# Design review: a minibinder against a Rhizobium transposase family protein

The target is a transposase family protein from Rhizobium, possibly a single domain of it.

Target sequence: MRVLDGTSICHPGADRTTWRLHVGYDLATAQVDQLELTDIHGAENLQRLTYAPGNIVLADRYYARPRDLRPVIDAGADFIVRTGWNSLRLLQPNGDPFDLFAALAAQQEQESELKVRIHEGVKAATPLVLRLVIRRKDPQQVEAEHKRLLKDASKRGKQPDPRSLEAAKYILLLTSLPATFPPTDILTLYRFRWQIELAFKRFKSLAGLDSLPAKKPELAQAWLYARLIVAIIAEQIAGQVPDSPPSGYANPTGKPVTLASHEDRPEHHSRRHPRIAAVAGRL

Starting binder sequence: SKVPEMIREEISIAFEIIKPLNKKDRRRVRRHLKNSLKRVESQGNNSDAMKLVIKYTKELIEELAQ

Folding the sequences together gives this model.
């Protein structure tokens, strides 16, 4: 199972984002397996990964572009992507307009699904009909999300869109997986997306992403790839599946909210170089 | 710039930590490094620092094949 996410990086002395780091994570090997550094114009794009038949890719809504979804399926892979009310143009399977908020208001169950079609912008021989999986959030989760939306809008001198407040009551997942995966399984699989946040936290700590040694992009990029090489080897030596989220972990909006993971596992190999032990996460 | 020397020091760690790997782990790491090398080469970065990363990644791949 593959997870794709991105993070923003500031070069030394910058007061804003200068790069985006795009990371592919393979849960089967418990490793970061792809890394790409772009400027701030590097789009979140599912085609940054290479897919094999049977892969399932998990991604946030910013990766869900119509032109990028069909190639995943054409490669024999499947996806689970989070969606919002303004992310994708959804249609009924017959091509008629889809009213998301009317459909959400009609849902009485905690977990449910609907068939939807995406508008691809290009004529396709067969329309892309997908499953929209819907979960109602607990009232406490809704309250927390509403506070966040109000705070973010207030920082911009605005009120949050009423549609954003209503959509915040739900988790919405768009998937190509077949009906042999019921809604509860789709939701469970998507929660493994948290693994990329743990892997990012370990990698950011080991790579020193907050203190890059150069302002020039090509030098910073070369350094990041050197750190990635060491991180790949160190993760292999650690030989463990990433831990479950700590209690109180919030579902991130592209930023991790986790505690430090520098104490994942005791080190058993006392003959290692101190830098090797630090990369492997323990002395 | 100190970046080329920092890269040499970092890569020296990589050469040390692959030494105790068994054949299965060497094969797995080698596959990941080959994939990383393709991405590095596709970046179009012709700096001396990136040339060092490419050179050492190729050397690590060869060492892991033994």
């Amino acid at each position: 199972m593959r997870v794709l996410d991105g993070t923003s990086i500031c070069h030394p002395g910058a007061d804003r984002t200068t790069w985006r780091l795009h990371v592919g994570y393979d849960l089967a090997t418990a490793q970061v397996d792809q890394l790409e550094l772009t400027d701030i114009h590097g789009a979140e794009n599912l085609q940054r990964l290479t897919y094999a038949p049977g892969n399932i890719v998990l991604a946030d809504r910013y990766y869900a572009r119509p032109r990028d979804l069909r190639p995943v399926i054409d490669a024999g892979a499947d996806f689970i992507v989070r969606t919002g009310w303004n992310s994708l143009r959804l249609l009924q399977p017959n091509g008629d307009p889809f009213d998301l908020f009317a459909a959400l208001a009609a849902q009485q169950e905690q977990e449910s699904e609907l068939k939807v079609r995406i508008h691809e912008g290009v004529k396709a021989a067969t329309p892309l009909v997908l499953r929209l999986v819907i979960r109602r959030k607990d009232p406490q989760q809704v309250e927390a999300e509403h506070k966040r939306l109000l705070k973010d809008a207030s920082k911009r001198g605005k009120q949050p869109d009423p549609r954003s407040l209503e959509a915040a009551k739900y988790i919405l997942l768009l998937t190509s997986l077949p009906a042999t995966f019921p809604p509860t399984d789709i939701l469970t699989l998507y929660r493994f997306r948290w693994q990329i946040e743990l892997a990012f936290k370990r990698f950011k700590s080991l790579a020193g992403l907050d203190s890059l040694p150069a302002k020039k992009p090509e030098l910073a990029q070369a350094w990041l790839y050197a750190r990635l090489i060491v991180a790949i080897i160190a993760e292999q030596i650690a030989g463990q599946v990433p831990d479950s989220p700590p209690s109180g972990y919030a579902n991130p909006t592209g930023k991790p909210v986790t505690l430090a993971s520098h104490e994942d596992r005791p080190e058993h190999h006392s003959r290692r170089h101190p830098r090797i032990a630090a990369v492997a996460g323990r002395l | 710039s100190k970046v080329p020397e920092m890269i040499r020091e970092e890569i020296s760690i990589a050469f040390e930590i692959i030494k105790p790997l068994n054949k299965k782990d060497r094969r797995r790491v080698r596959r990941h490094l080959k994939n990383s090398l393709k991405r590095v080469e596709s970046q179009g970065n012709n700096s001396d620092a990136m040339k060092l990363v490419i050179k050492y990644t190729k050397e690590l791949i060869e060492e892991l094949a033994q």

All structures and outcomes here are computed predictions, and none has been measured by experiment.

## A49->Y

With the starting binder as the reference, A49->Y is computed to be unfavorable. Binder A49, in helix 3, only grazes target L219 and A222. With tyrosine there, the binder cannot be placed reliably on the target, so there are no trustworthy new contacts to read. The ring may need more room than this spot offers. Alanine stays.

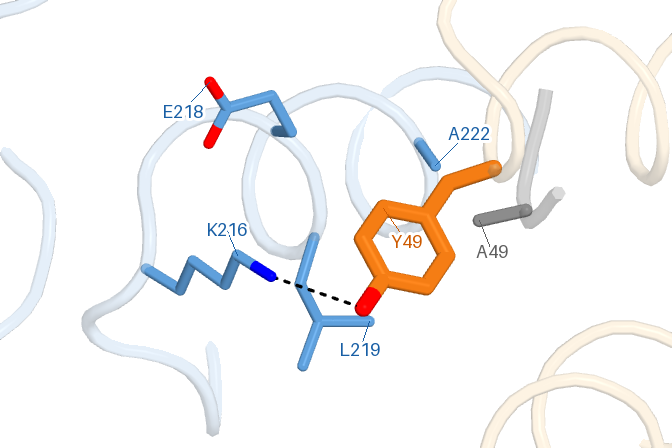
A49->Y near target E218, L219 and A222, with the old side chain in gray, the new one in orange and target residues in blue. Each close-up shows one of several predicted models, with close polar atoms joined by dashes; the text counts only contacts that most of the models share.

## S47->N

With S47->N, predicted binding is reduced relative to the reference. Binder S47 lies in the loop before helix 3 and rests against target E218, while the asparagine variant has no dependable binding position. Both residues are polar, so size or backbone preference may be at issue, but the contacts cannot settle it. Serine is retained.

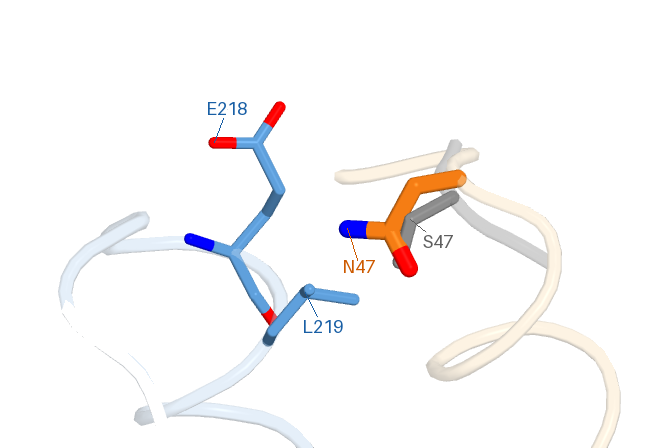
S47->N laid onto the reference pose, beside target E218 and L219.

## E10->Y

The mutation E10->Y is expected to hurt. From helix 1, binder E10 lies against target W223, A226, R227 and V230 and forms a salt bridge with that arginine. The tyrosine variant yields no reliable model of the complex. It trades a flexible, charged side chain for a broad neutral ring, and either the bulk or the lost charge could contribute. The reference stands.

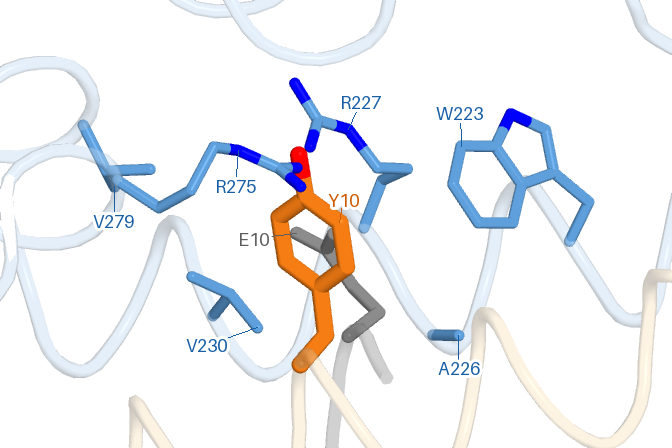
E10->Y overlaid on the reference pose, with target W223, A226, R227 and V230.

## I17->L

Predicted binding is improved by I17->L. This helix 1 position meets target I233 and I237 both before and after the mutation. Since the partners and the side chain's size are the same, shape is the likely explanation. Leucine branches farther from the backbone, which generally suits a helix and may fit this hydrophobic patch more comfortably. This design becomes the reference.

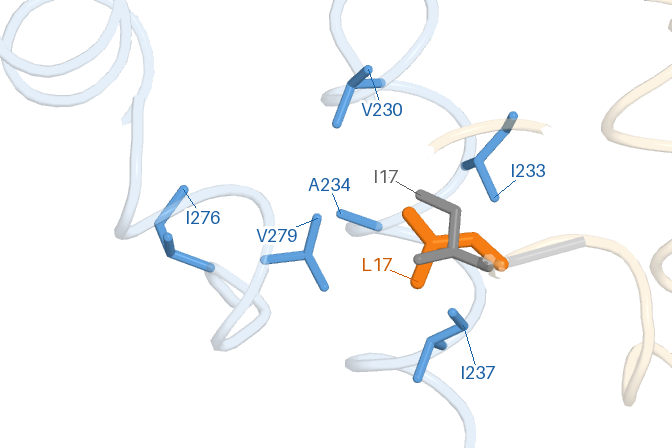
I17->L among target V230, I233, A234 and I237.

## D25->S + V40->M

Together, D25->S + V40->M are predicted to be helpful. Both lie in helix 2. Binder D25 hydrogen bonds to target Q240, whereas S25 merely brushes target Q236. Binder M40 keeps the contact that valine makes with target Y225, using a longer, flexible side chain well suited to lying against an aromatic ring.

Elsewhere, binder L21 now reaches target Q236 and binder V29 reaches target I233. Closer seating along the target helix may outweigh the lost hydrogen bond, though neither mutation can be credited alone. Both are carried into the reference.

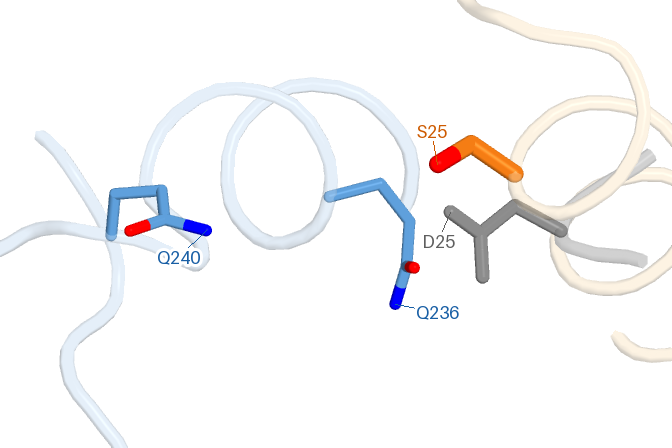
D25->S beside target Q236 and Q240.

## V3->I

V3->I is computed to be strongly unfavorable. In the reference, binder V3 sits against target L219 near the start of helix 1. Isoleucine loses that contact and only skims target A222, and the binder shifts on the target. The contacts do not explain why a single added carbon has so large an effect. Valine is kept.

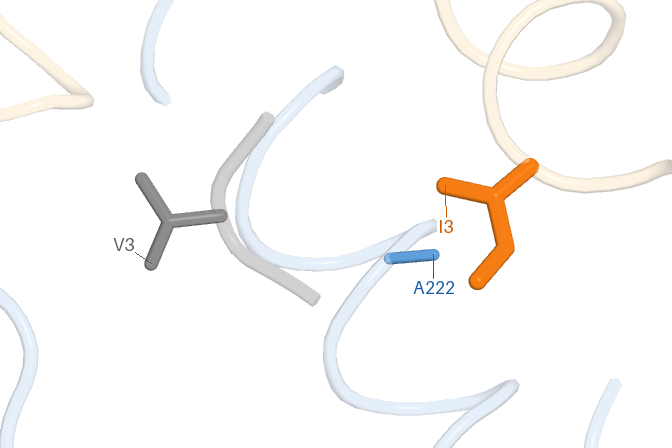
V3->I near target A222, with the reference binder laid onto the new pose.

## H32->T

With H32->T, predicted binding is greatly improved. Binder H32, in helix 2, leans on target I232. Threonine preserves that contact, adds packing with target V32 and D33, and hydrogen bonds to the backbone of target V32.

Its neighbors also gain. Binder N35 hydrogen bonds to the backbone of target D33 and touches target Q34, and binder R28 meets target T29, although binder M50 loses target Q221. A short side chain with a hydroxyl plausibly lets helix 2 approach the target strand and use its exposed backbone groups. This design is the new reference.

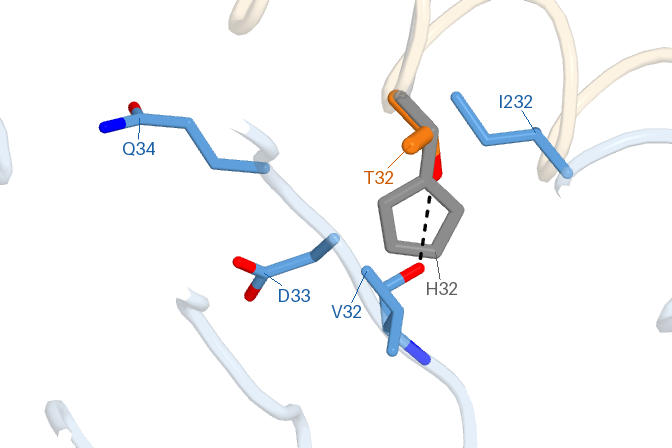
H32->T with target V32, D33, Q34 and I232, the earlier binder laid onto the new pose.

## E16->I

E16->I leaves predicted binding essentially unchanged. Binder E16, in helix 1, has no consistent partner on the target. Isoleucine reaches target I276, and binder I11 picks up target I229. These added hydrophobic contacts bring no clear advantage, perhaps because position 16 is peripheral to the main site. The mutation is not adopted.

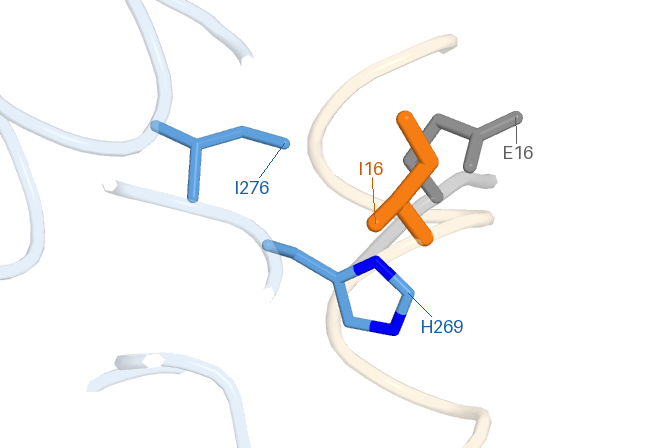
E16->I next to target H269 and I276.

## E10->I + M50->W

The pair E10->I + M50->W is predicted to be harmless, with no clear gain. Binder I10 still lies against target A226 and R227 but cannot form the salt bridge. In helix 3, binder W50 keeps methionine's contacts with target A222 and Y225 and adds target Q221.

Binder L33 and T57 gain target I232 and I229, respectively. In exchange, binder T32 and M40 lose their packing with target V32 and I229, and binder Q43 loses its hydrogen bond to the backbone of target L37. Gains and losses may cancel. The salt bridge appears dispensable in this combination, which hints that tyrosine's trouble at position 10 involves shape. Neither mutation is kept.

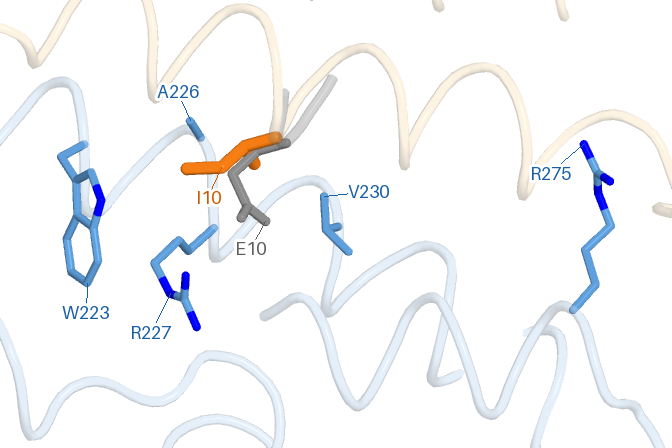
E10->I facing target W223, A226, R227 and V230.

## R31->K

R31->K is expected neither to help nor to hurt. Binder R31, in helix 2, forms a salt bridge with target D26, while lysine makes only glancing contact with target D26 and D33. Keeping a positive charge nearby may be enough, or the bridge may contribute little, as is common for pairs exposed to water. The reference keeps arginine.

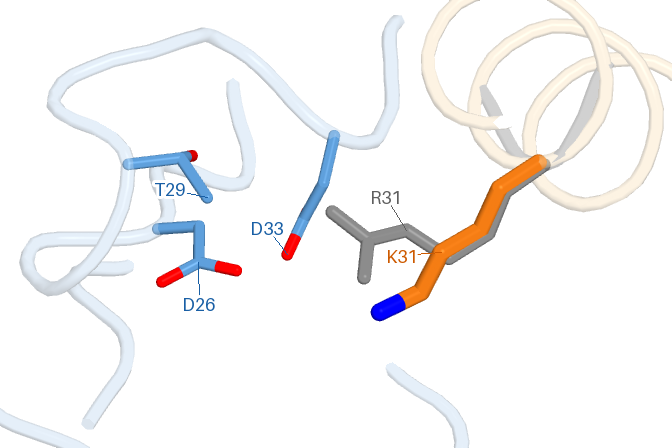
R31->K near target D26, T29 and D33.

## N22->R + T32->R

Predicted binding is sharply reduced by N22->R + T32->R. Binder N22, in the loop after helix 1, hydrogen bonds to target Q240 through both backbone and side chain, whereas R22 just grazes target D264. Binder R32 still touches target D33 and I232, but swaps the bond to the backbone of target V32 for hydrogen bonds to target T29 and Q31.

Farther along, binder R39 loses its salt bridge with target E36, and binder Q43 loses its bond to the backbone of target L37. New packing on target I232 and Y225 evidently does not compensate. A long residue at position 32 may lift helix 2 off the strand, but the loop mutation could matter as much. Both are dropped.

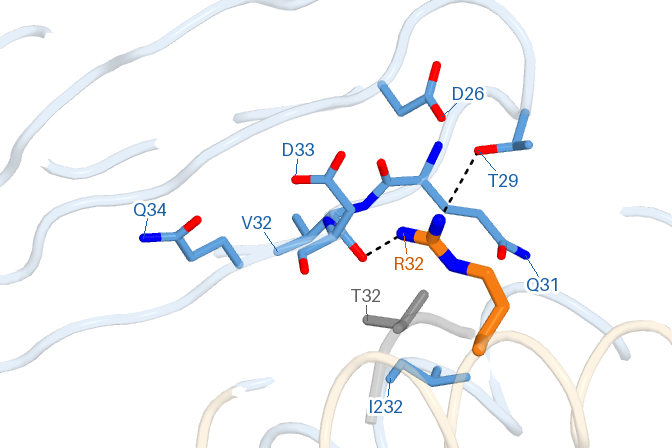
T32->R with target T29, Q31, V32, D33 and I232.

## N35->E + A49->L

The combination N35->E + A49->L is predicted to be very harmful. Binder N35 hydrogen bonds to the backbone of target D33 and rests on target Q34, while E35 holds no lasting contact. Binder L49 meets target L35, Y225 and I229 in place of alanine's light contact with target L219 and A222, but this reflects a different binding pose.

Crowding at position 49 would agree with the tyrosine design, and a negative charge near target D33 could also be unwelcome. The two effects cannot be separated, and the reference stays as it is.

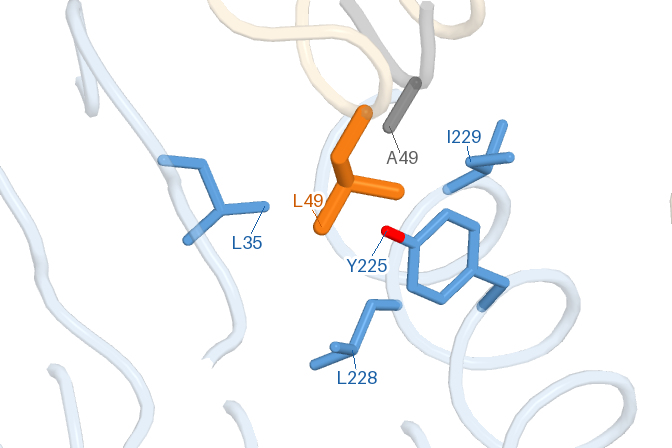
A49->L with target L35, Y225, L228 and I229, the reference binder laid onto the new pose.

## E9->L

E9->L is computed to be neutral. Neither glutamate nor leucine at this helix 1 position makes a persistent contact with the target, which probably explains why replacing a charge with a hydrophobic group matters so little. Glutamate remains.

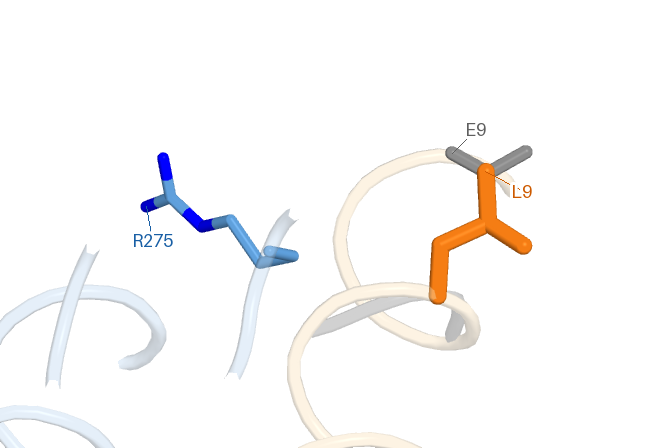
E9->L shown with target R275.

## V3->F

For V3->F, predicted binding is about the same as for the reference. Phenylalanine keeps valine's contact with target L219 and extends to target P213, A214 and W223, while binder I7 loses target A222 and A226. The ring seems to gain packing at its neighbor's expense. Its tolerance also argues that size alone does not explain the isoleucine result. The mutation is not carried forward.

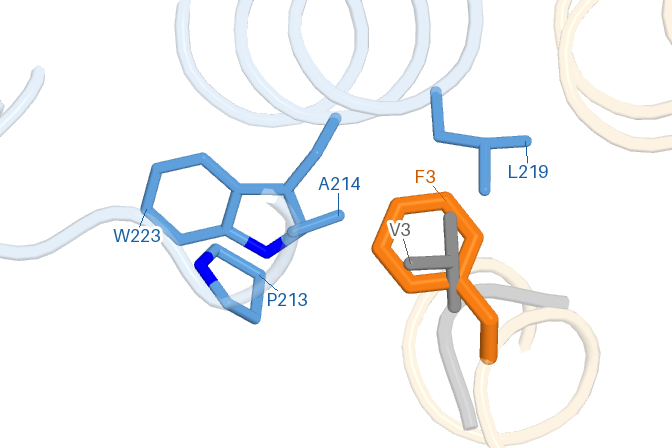
V3->F among target P213, A214, L219 and W223.

## R39->N

R39->N is expected to hurt. Binder R39, in helix 2, lies along target Q34, E36 and R48, forming a salt bridge with the glutamate despite the like charge close by. Asparagine still touches target E36 and hydrogen bonds to the backbone of target L35, but the bridge is gone, and binder T32 loses its packing with target V32. The new bond apparently cannot replace arginine's reach and charge, so arginine stays.

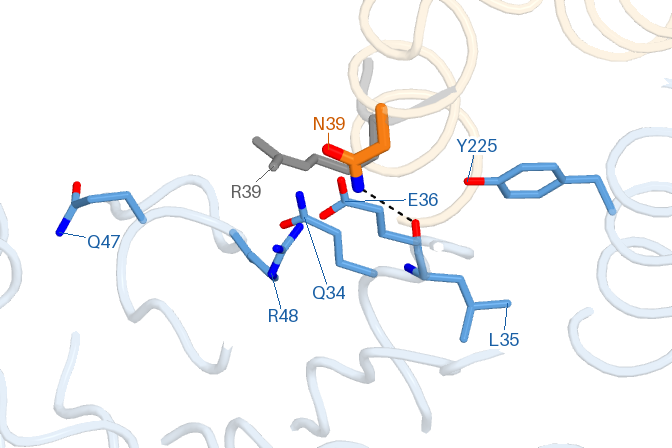
R39->N beside target Q34, L35, E36 and R48.

## I17->L + D25->S + V40->M + H32->T

The best design overall carries these four mutations. Its interface is modelled with confidence, and its predicted binding is greatly improved over the starting binder.

Final binder sequence: SKVPEMIREEISIAFELIKPLNKKSRRRVRRTLKNSLKRMESQGNNSDAMKLVIKYTKELIEELAQ

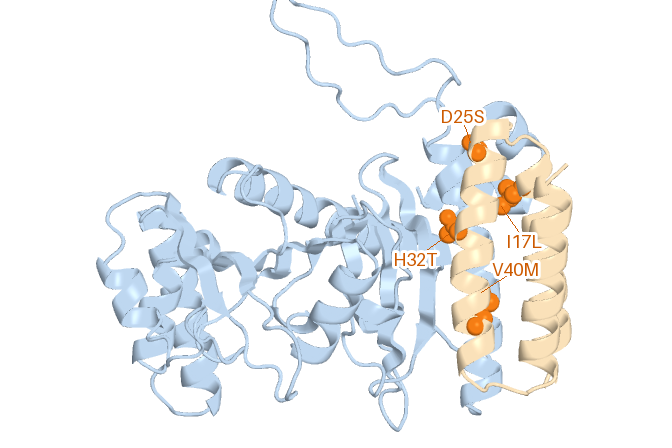
The whole final complex, with the target in pale blue, the binder in pale orange and side chains that differ from the start as orange spheres.

## What this target wants from a binder

The predictions favor mostly hydrophobic packing along the target's helical surface from E218 to I237. Binder V3, M6, I7, M50 and V53 cover the end around target L219, A222 and W223. Binder L33 and M40 cover target I229, and binder L17, I18, L21 and V29 cover the end around target I233 and I237. Leucine is preferred to isoleucine at position 17, while S25 and M40 are supported only as a pair.

Along the target strand from V32 to L37, the predictions favor polar side chains on helix 2. A short hydrogen-bonding residue, binder T32, has the clearest support. Binder N35, S36 and Q43 also bond to the strand's backbone, and the long, positive binder R39 pairs with target E36. In the loops, binder N22 and N45 hydrogen bond to target Q240 and Q221, respectively.

The models argue against isoleucine at binder position 3, tyrosine at 10 or 49, and asparagine at 39 or 47. N22->R + T32->R and N35->E + A49->L are disfavored as pairs. Extra hydrophobic contacts at positions 3 and 16 bring no predicted gain, so the better-supported course is to keep positions 47 and 49 small and helix 2 close against the target strand.